Design review of a minibinder against a DUF2442 domain-containing protein

The target was a DUF2442 domain-containing protein.

Target sequence: MNTLAIKFDDHAVDVSFTKTSLHFVLADGREISAPLEWFPRLRDATDDERKNWRFIGNGLGVHWSKIDEDVSVKALMKGTD

Starting binder sequence: LRELRRRYSRAQNEYSRLVDEAYAMPGDPEILRRLRNKIREFRRLRAEFRRMLLSPESPAEARLLQSAIDLLTFAIRMFRKLLKKFQ

Structure prediction before any mutation:
Amino acid sequence: MNTLAIKFDDHAVDVSFTKTSLHFVLADGREISAPLEWFPRLRDATDDERKNWRFIGNGLGVHWSKIDEDVSVKALMKGTD
Amino acid sequence: LRELRRRYSRAQNEYSRLVDEAYAMPGDPEILRRLRNKIREFRRLRAEFRRMLLSPESPAEARLLQSAIDLLTFAIRMFRKLLKKFQ
């Protein structure tokens, strides 16, 4: 009999914005929201700049090339100090 | 190309494992030493990939090389942030 093992997978599969938050969906189904206030470059970015992103390492992080901003999924999950 | 994919995957796994360990053992001298060593290793690897990108053997190889350079750049930045946080 197979016991279902839930593996955490900290790779992002989607990125989006609300008015106040940056939102990630992870491969294992978890979702993370972080306040845009933590990321001044993203907070102050235009819609075009925010749309210009790509996954790094198949979702280990996201890079916004026009504003040179990186966000690490693991850093968000471990929290800030 | 196949070997490059393996090297890319190895770098991803090493990044993930070392970050997990750094948060699990905040300020552990052995983990901090490994962060510093891995920064040096990833810088050397990135330089190698940049040289290979000067004469790629295919468009697919060029794309993977650029992705690997991006991954290594990202990883180095994150490792430096962890060092600053936990030293």

Binding was never measured; every structure and effect described here came from a model that predicts structures.

The first mutant carried R77->K in binder helix 3, where arginine formed salt bridges with target D68 and D70. The mutation was predicted to improve binding. Lysine kept both bridges, and binder Y23 gained contact with target A75. The shorter cation may have suited this acidic patch better, though the bridges alone did not explain the gain. This mutant became the template, the best design so far and the basis for further mutations.

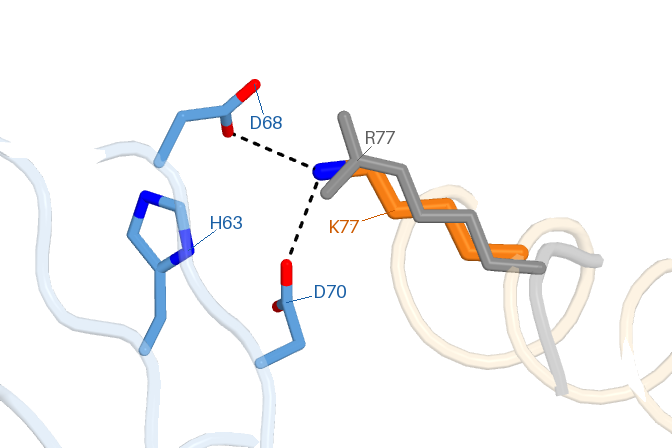
R77->K beside target H63, D68 and D70, with the old side chain gray, the new one orange and target residues blue. Here and below, any dashes link polar atoms that lie close in one sampled model; the text follows the consensus of the predictions, so the two can differ.

S16->D and D20->A were made together in helix 1. Both original residues lay against target K74, and D20 formed salt bridges with target K74 and K78. A large predicted loss followed. The binder could not be placed reliably, so its new contacts were unknown. An aspartate one turn away perhaps could not replace the one facing the lysines, but either mutation could have been responsible. Neither was kept.

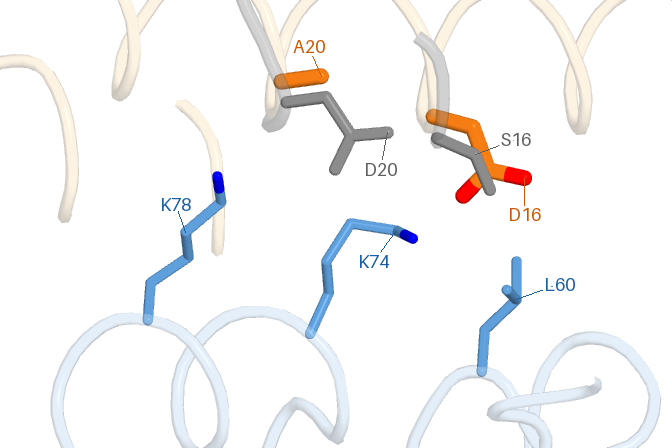
S16->D and D20->A with target L60, K74 and K78.

F74->W enlarged a helix 3 ring that rested on target I56, L60, G61, D70 and S72. This was predicted to weaken binding, and the template stood. Tryptophan touched the same residues, which suggested that its extra bulk fitted this stretch of target strands less well without reaching anything new.

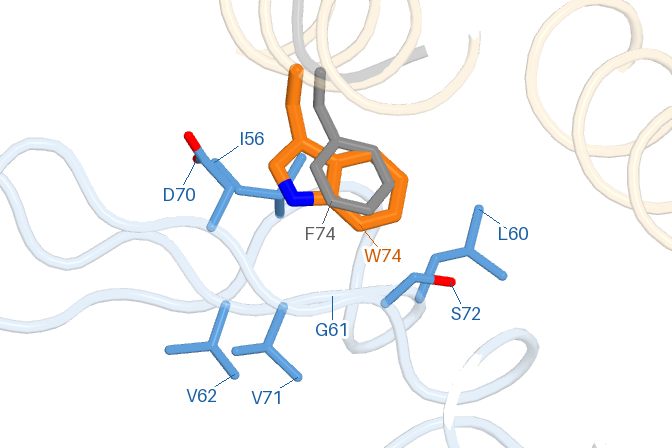
F74->W among target I56, L60, G61, D70 and S72.

The next mutant paired Y23->L in helix 1 with M78->R in helix 3. The tyrosine had touched target A75 and K78, and the methionine target S72. The pair was predicted to impair binding and was dropped. L23 met target K78 and T80, while R78 only grazed the surface. Binder K81 gained a salt bridge to target D81, but binder Y15 lost its hydrogen bond to target S72, and binder D20 its bridge to target K78. Looser packing around the serine may have outweighed the new charge pair.

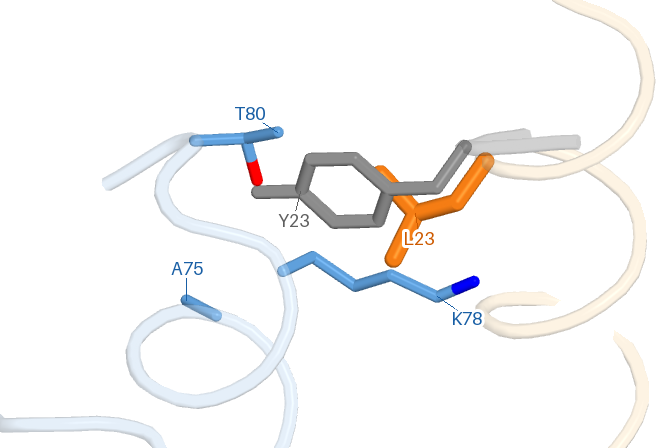
Y23->L near target A75, K78 and T80.

F74->A removed the binder ring covering target I56, L60, G61, D70 and S72. Binding was predicted to weaken sharply, and phenylalanine stayed. No dependable bound arrangement emerged. A methyl group presumably could not fill the space or bury the nonpolar surface that the ring had covered.

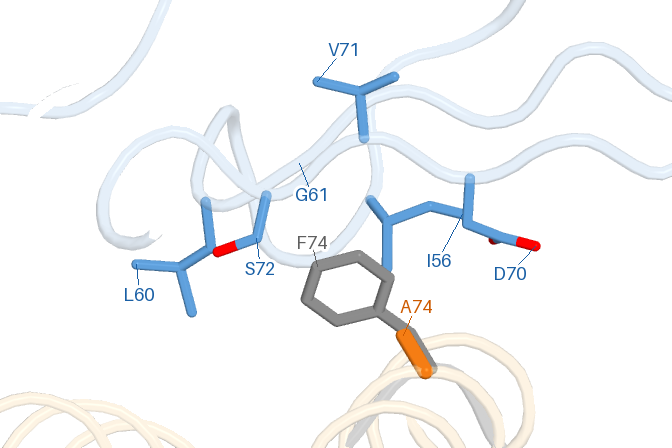
F74->A laid onto the template's pose, with target I56, L60, G61, D70 and S72.

V19->F, Y23->H and F74->Y came together. In helix 1, V19 had touched target K74, and Y23 target A75 and K78; binder F74 occupied its patch on the strands. The result was a predicted loss, and none was retained. F19 reached target K74, A75 and K78, H23 hydrogen-bonded to target T80, and Y74 to target S72 and the L60 backbone. However, binder Y15 lost its bond to S72, and binder D20 and M78 lost packing. The new contacts may have displaced more useful ones.

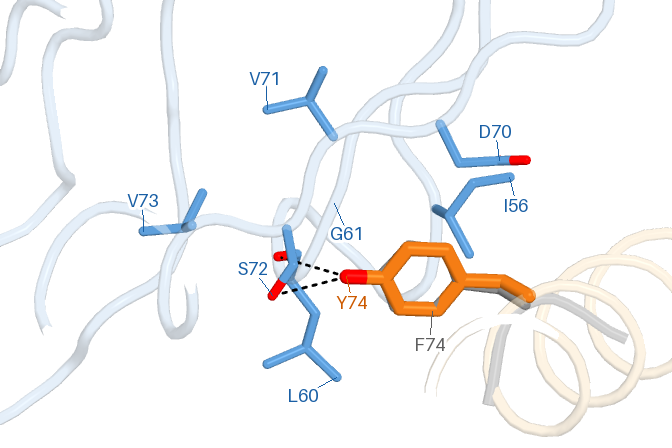
F74->Y with target I56, L60, G61, D70 and S72.

Q12->M was combined with the reversion K77->R. In helix 1, Q12 had hydrogen-bonded to the backbone of target G57 and touched L60, while binder K77 bridged target D68 and D70. The combination was predicted to impair binding and was set aside. M12 lay against G57 and L60 without the hydrogen bond, and R77 kept both bridges. Arginine had already proved less favorable in the model, so methionine's share was uncertain.

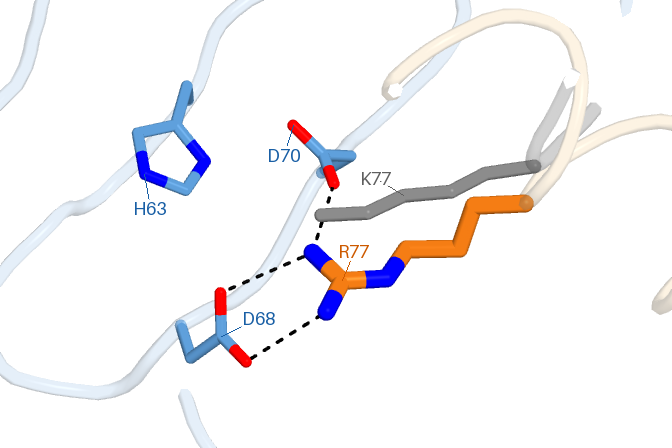
K77->R beside target H63, D68 and D70.

Another mutant joined Y8->T to K77->Q. Y8, in helix 1, only brushed target G57 and N58, whereas K77 paired with target D68 and D70. The predicted loss was large, leaving the template unchanged. The model found no trustworthy placement for the binder. Neutral glutamine cannot form salt bridges, which made the missing charge a plausible cause, although threonine was not tested separately.

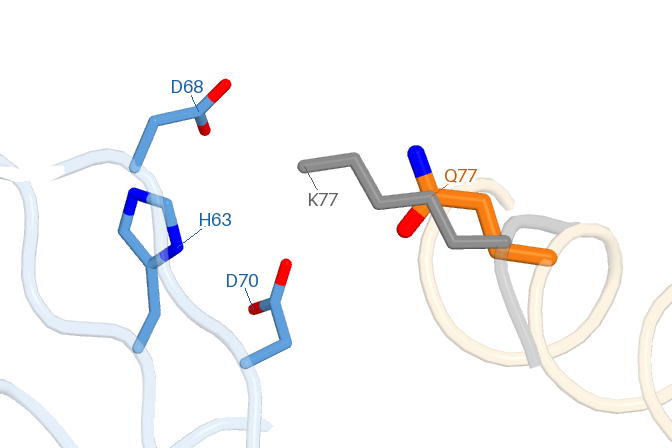
K77->Q beside target H63, D68 and D70.

Q12->M and K77->R were then tried with Y23->F. The original residues contacted target G57 and L60, D68 and D70, and A75 and K78, respectively. This mutant was predicted to weaken binding and was not adopted. F23 kept the tyrosine's partners and R77 the bridges, but M12 again lacked the backbone hydrogen bond, and binder F74 lost contact with target L60. Removing the hydroxyl at position 23 apparently did not offset the other mutations.

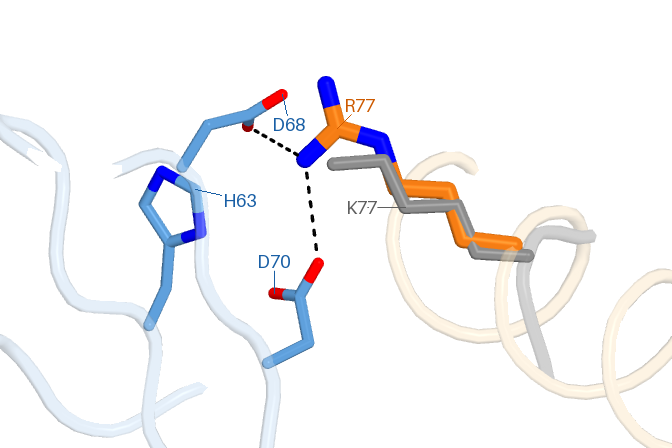
K77->R with target H63, D68 and D70.

Y8->R and K81->L altered two peripheral binder residues, Y8 lightly touching target G57 and N58, and K81, in helix 3, skimming target D70. Predicted binding was essentially unchanged, and the template was retained. Neither new side chain held a steady contact. Binder Y15 lost its hydrogen bond to target S72, and binder D20 its packing on target K74, so those interactions appeared dispensable here.

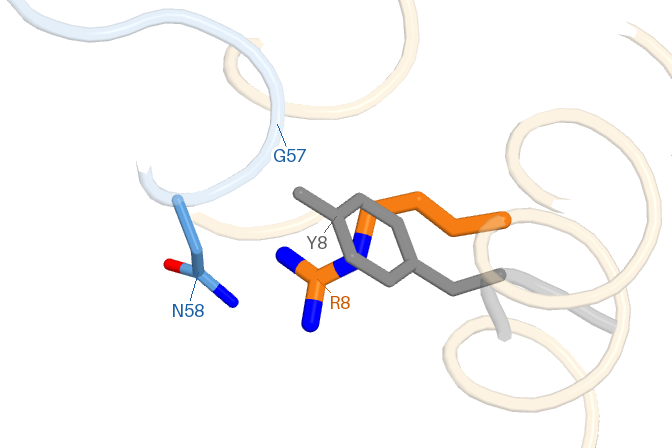
Y8->R near target G57 and N58.

L71->W, K77->R and M78->H all fell in helix 3. L71 had grazed target I56, G57 and L60, K77 had bridged target D68 and D70, and M78 had rested on target S72. Together they were predicted to impair binding severely, and all were discarded. There was no reliable complex to inspect. Bulky, rigid rings on either side of binder F74 might have kept the helix from seating.

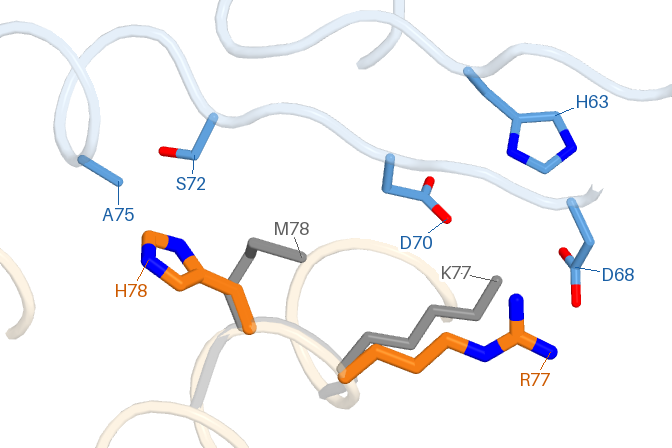
K77->R and M78->H laid onto the template's pose, with target H63, D68, D70, S72 and A75.

R5->E in helix 1 and A68->I in helix 3 replaced residues with no lasting target contact. They brought a predicted gain and entered the template. Neither new residue engaged the target, but binder Y8 settled against target G57 and N58, and binder Q12 exchanged its hydrogen bond to G57 for packing. An indirect effect on the binder's helices was possible, though the contacts offered no clear explanation.

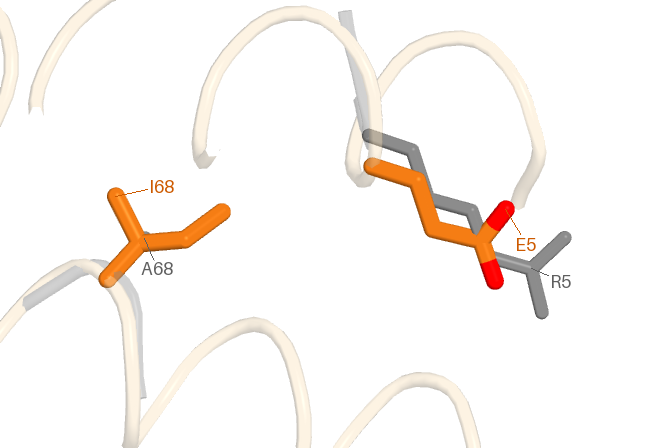
R5->E and A68->I, with no target residue close enough to be drawn.

V19->A was next paired with F74->W. The valine had lain against target K74, and the phenylalanine against target I56, L60, G61, D70 and S72. Binding was predicted to weaken, so the template stood. A19 scarcely reached the lysine, while W74 kept the ring's partners. Binder Q12 regained its hydrogen bond and binder M78 and K81 engaged target D70, but binder Y8, D20 and L71 lost contacts. Given its earlier result alone, tryptophan was the likelier cause.

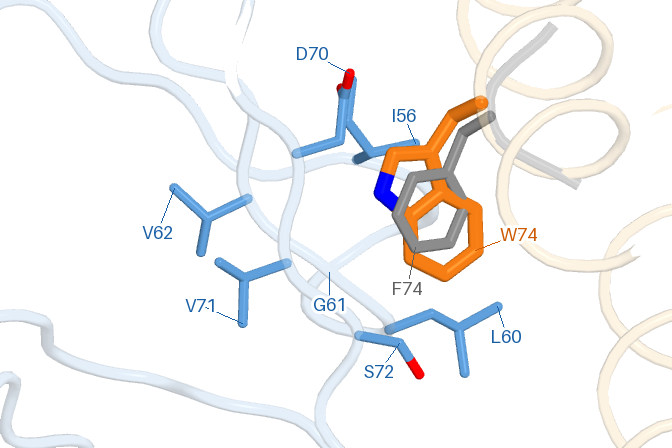
F74->W among target I56, L60, G61, D70 and S72.

V19->A was also combined with N37->D and L54->A in helix 2. Of the original residues, only V19 steadily touched the target, at K74. This mutant was predicted to strengthen binding and became the template. A19 made only glancing contact and the helix 2 residues stayed off the interface. Binder Y15 and Y23 now both packed against target K74, and Q12 recovered its hydrogen bond to target G57, while Y8 and Q12 lost packing on that loop. Alanine may have made room for the tyrosines around the lysine, but its effect was not isolated.

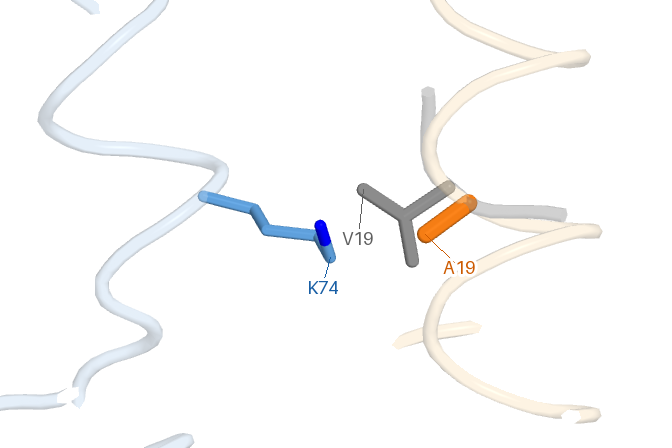
V19->A beside target K74.

F74->L put a branched aliphatic side chain in place of the binder ring spanning target I56, L60, G61, D70 and S72. It gave a large predicted loss and was rejected. Leucine reached only I56 and S72, and binder Y23, M78 and K85 lost contacts, despite new ones from binder Y8 and D70. Hydrophobicity alone seemed insufficient; this patch probably called for a broad, flat ring.

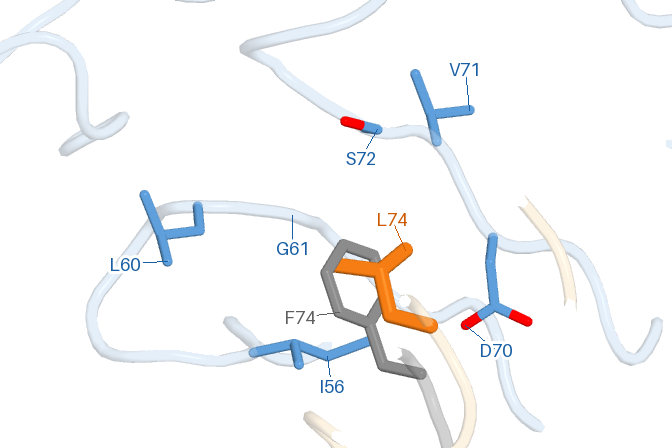
F74->L with target I56, L60, G61, D70 and S72.

D20->N and L71->K changed the charge on both contacting helices. D20 had packed and formed a salt bridge with target K74, and L71 had lightly touched target I56, G57 and L60. The pair was predicted to weaken binding greatly and was not carried forward. The bound position was too uncertain to interpret. Losing the bridge, placing a charge beside nonpolar target residues, or both could have accounted for this.

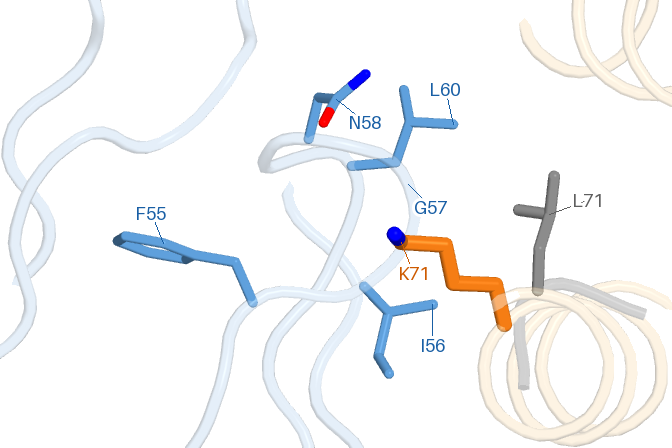
L71->K laid onto the template's pose, with target F55, I56, G57, N58 and L60.

Y8->L replaced the binder tyrosine that skirted target G57 and N58. It made no appreciable difference to predicted binding, and tyrosine was kept. Leucine had no persistent target contact, suggesting that the ring contributed little in this template.

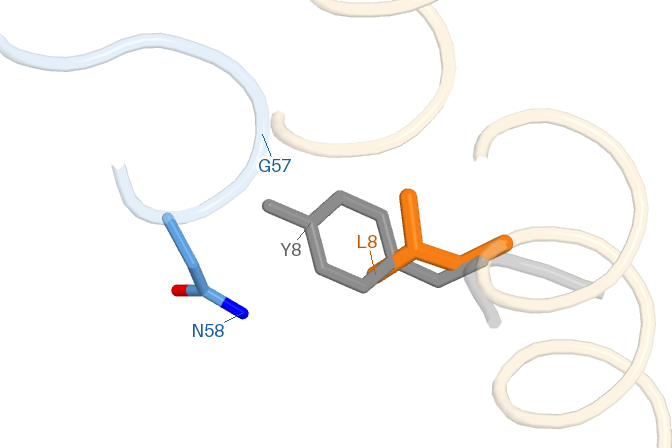
Y8->L near target G57 and N58.

The best design overall carried R5->E, V19->A, N37->D, L54->A, A68->I and R77->K. It showed a large predicted gain over the start, and its interface was modelled with confidence.

Final binder sequence: LRELERRYSRAQNEYSRLADEAYAMPGDPEILRRLRDKIREFRRLRAEFRRMLASPESPAEARLLQSIIDLLTFAIKMFRKLLKKFQ

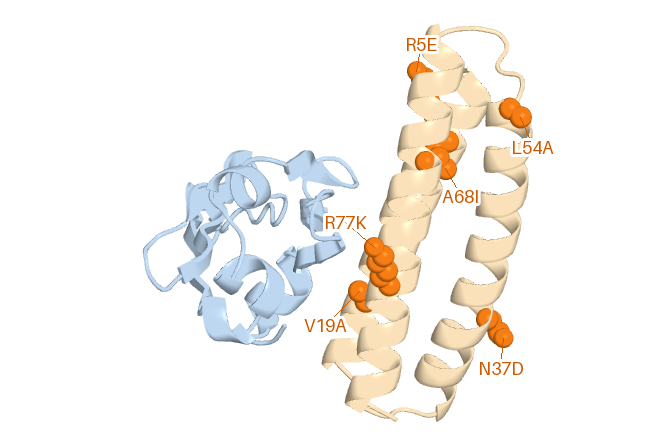
The whole final complex, with the target pale blue, the binder pale orange and side chains that differ from the start as orange spheres.

The predictions favored phenylalanine at binder position 74, lying across target I56, L60, G61, D70 and S72. Beside it they favored a cation at 77, lysine over arginine, facing target D68 and D70. Helix 3 also supplied binder D70 to pair with target R54, M78 to pack on target S72, and K85 to hydrogen-bond with target T80, although none of these was varied alone.

On helix 1, the favored design had Q12 bonded to the target G57 backbone, acidic D20 paired with target K74, and Y15 and Y23 against that lysine, with a small residue at 19 between them. Y15 also reached target L60 and S72, and Y23 target A75 and K78. Binder position 8 tolerated leucine or, alongside K81->L, arginine.

The predictions argued most clearly against shrinking or enlarging binder F74. With less certainty, because the mutations came in combinations, they also disfavored neutralizing binder D20 or K77, replacing Q12 with methionine, putting a bulky or charged residue at 71, and exchanging M78 for arginine or histidine.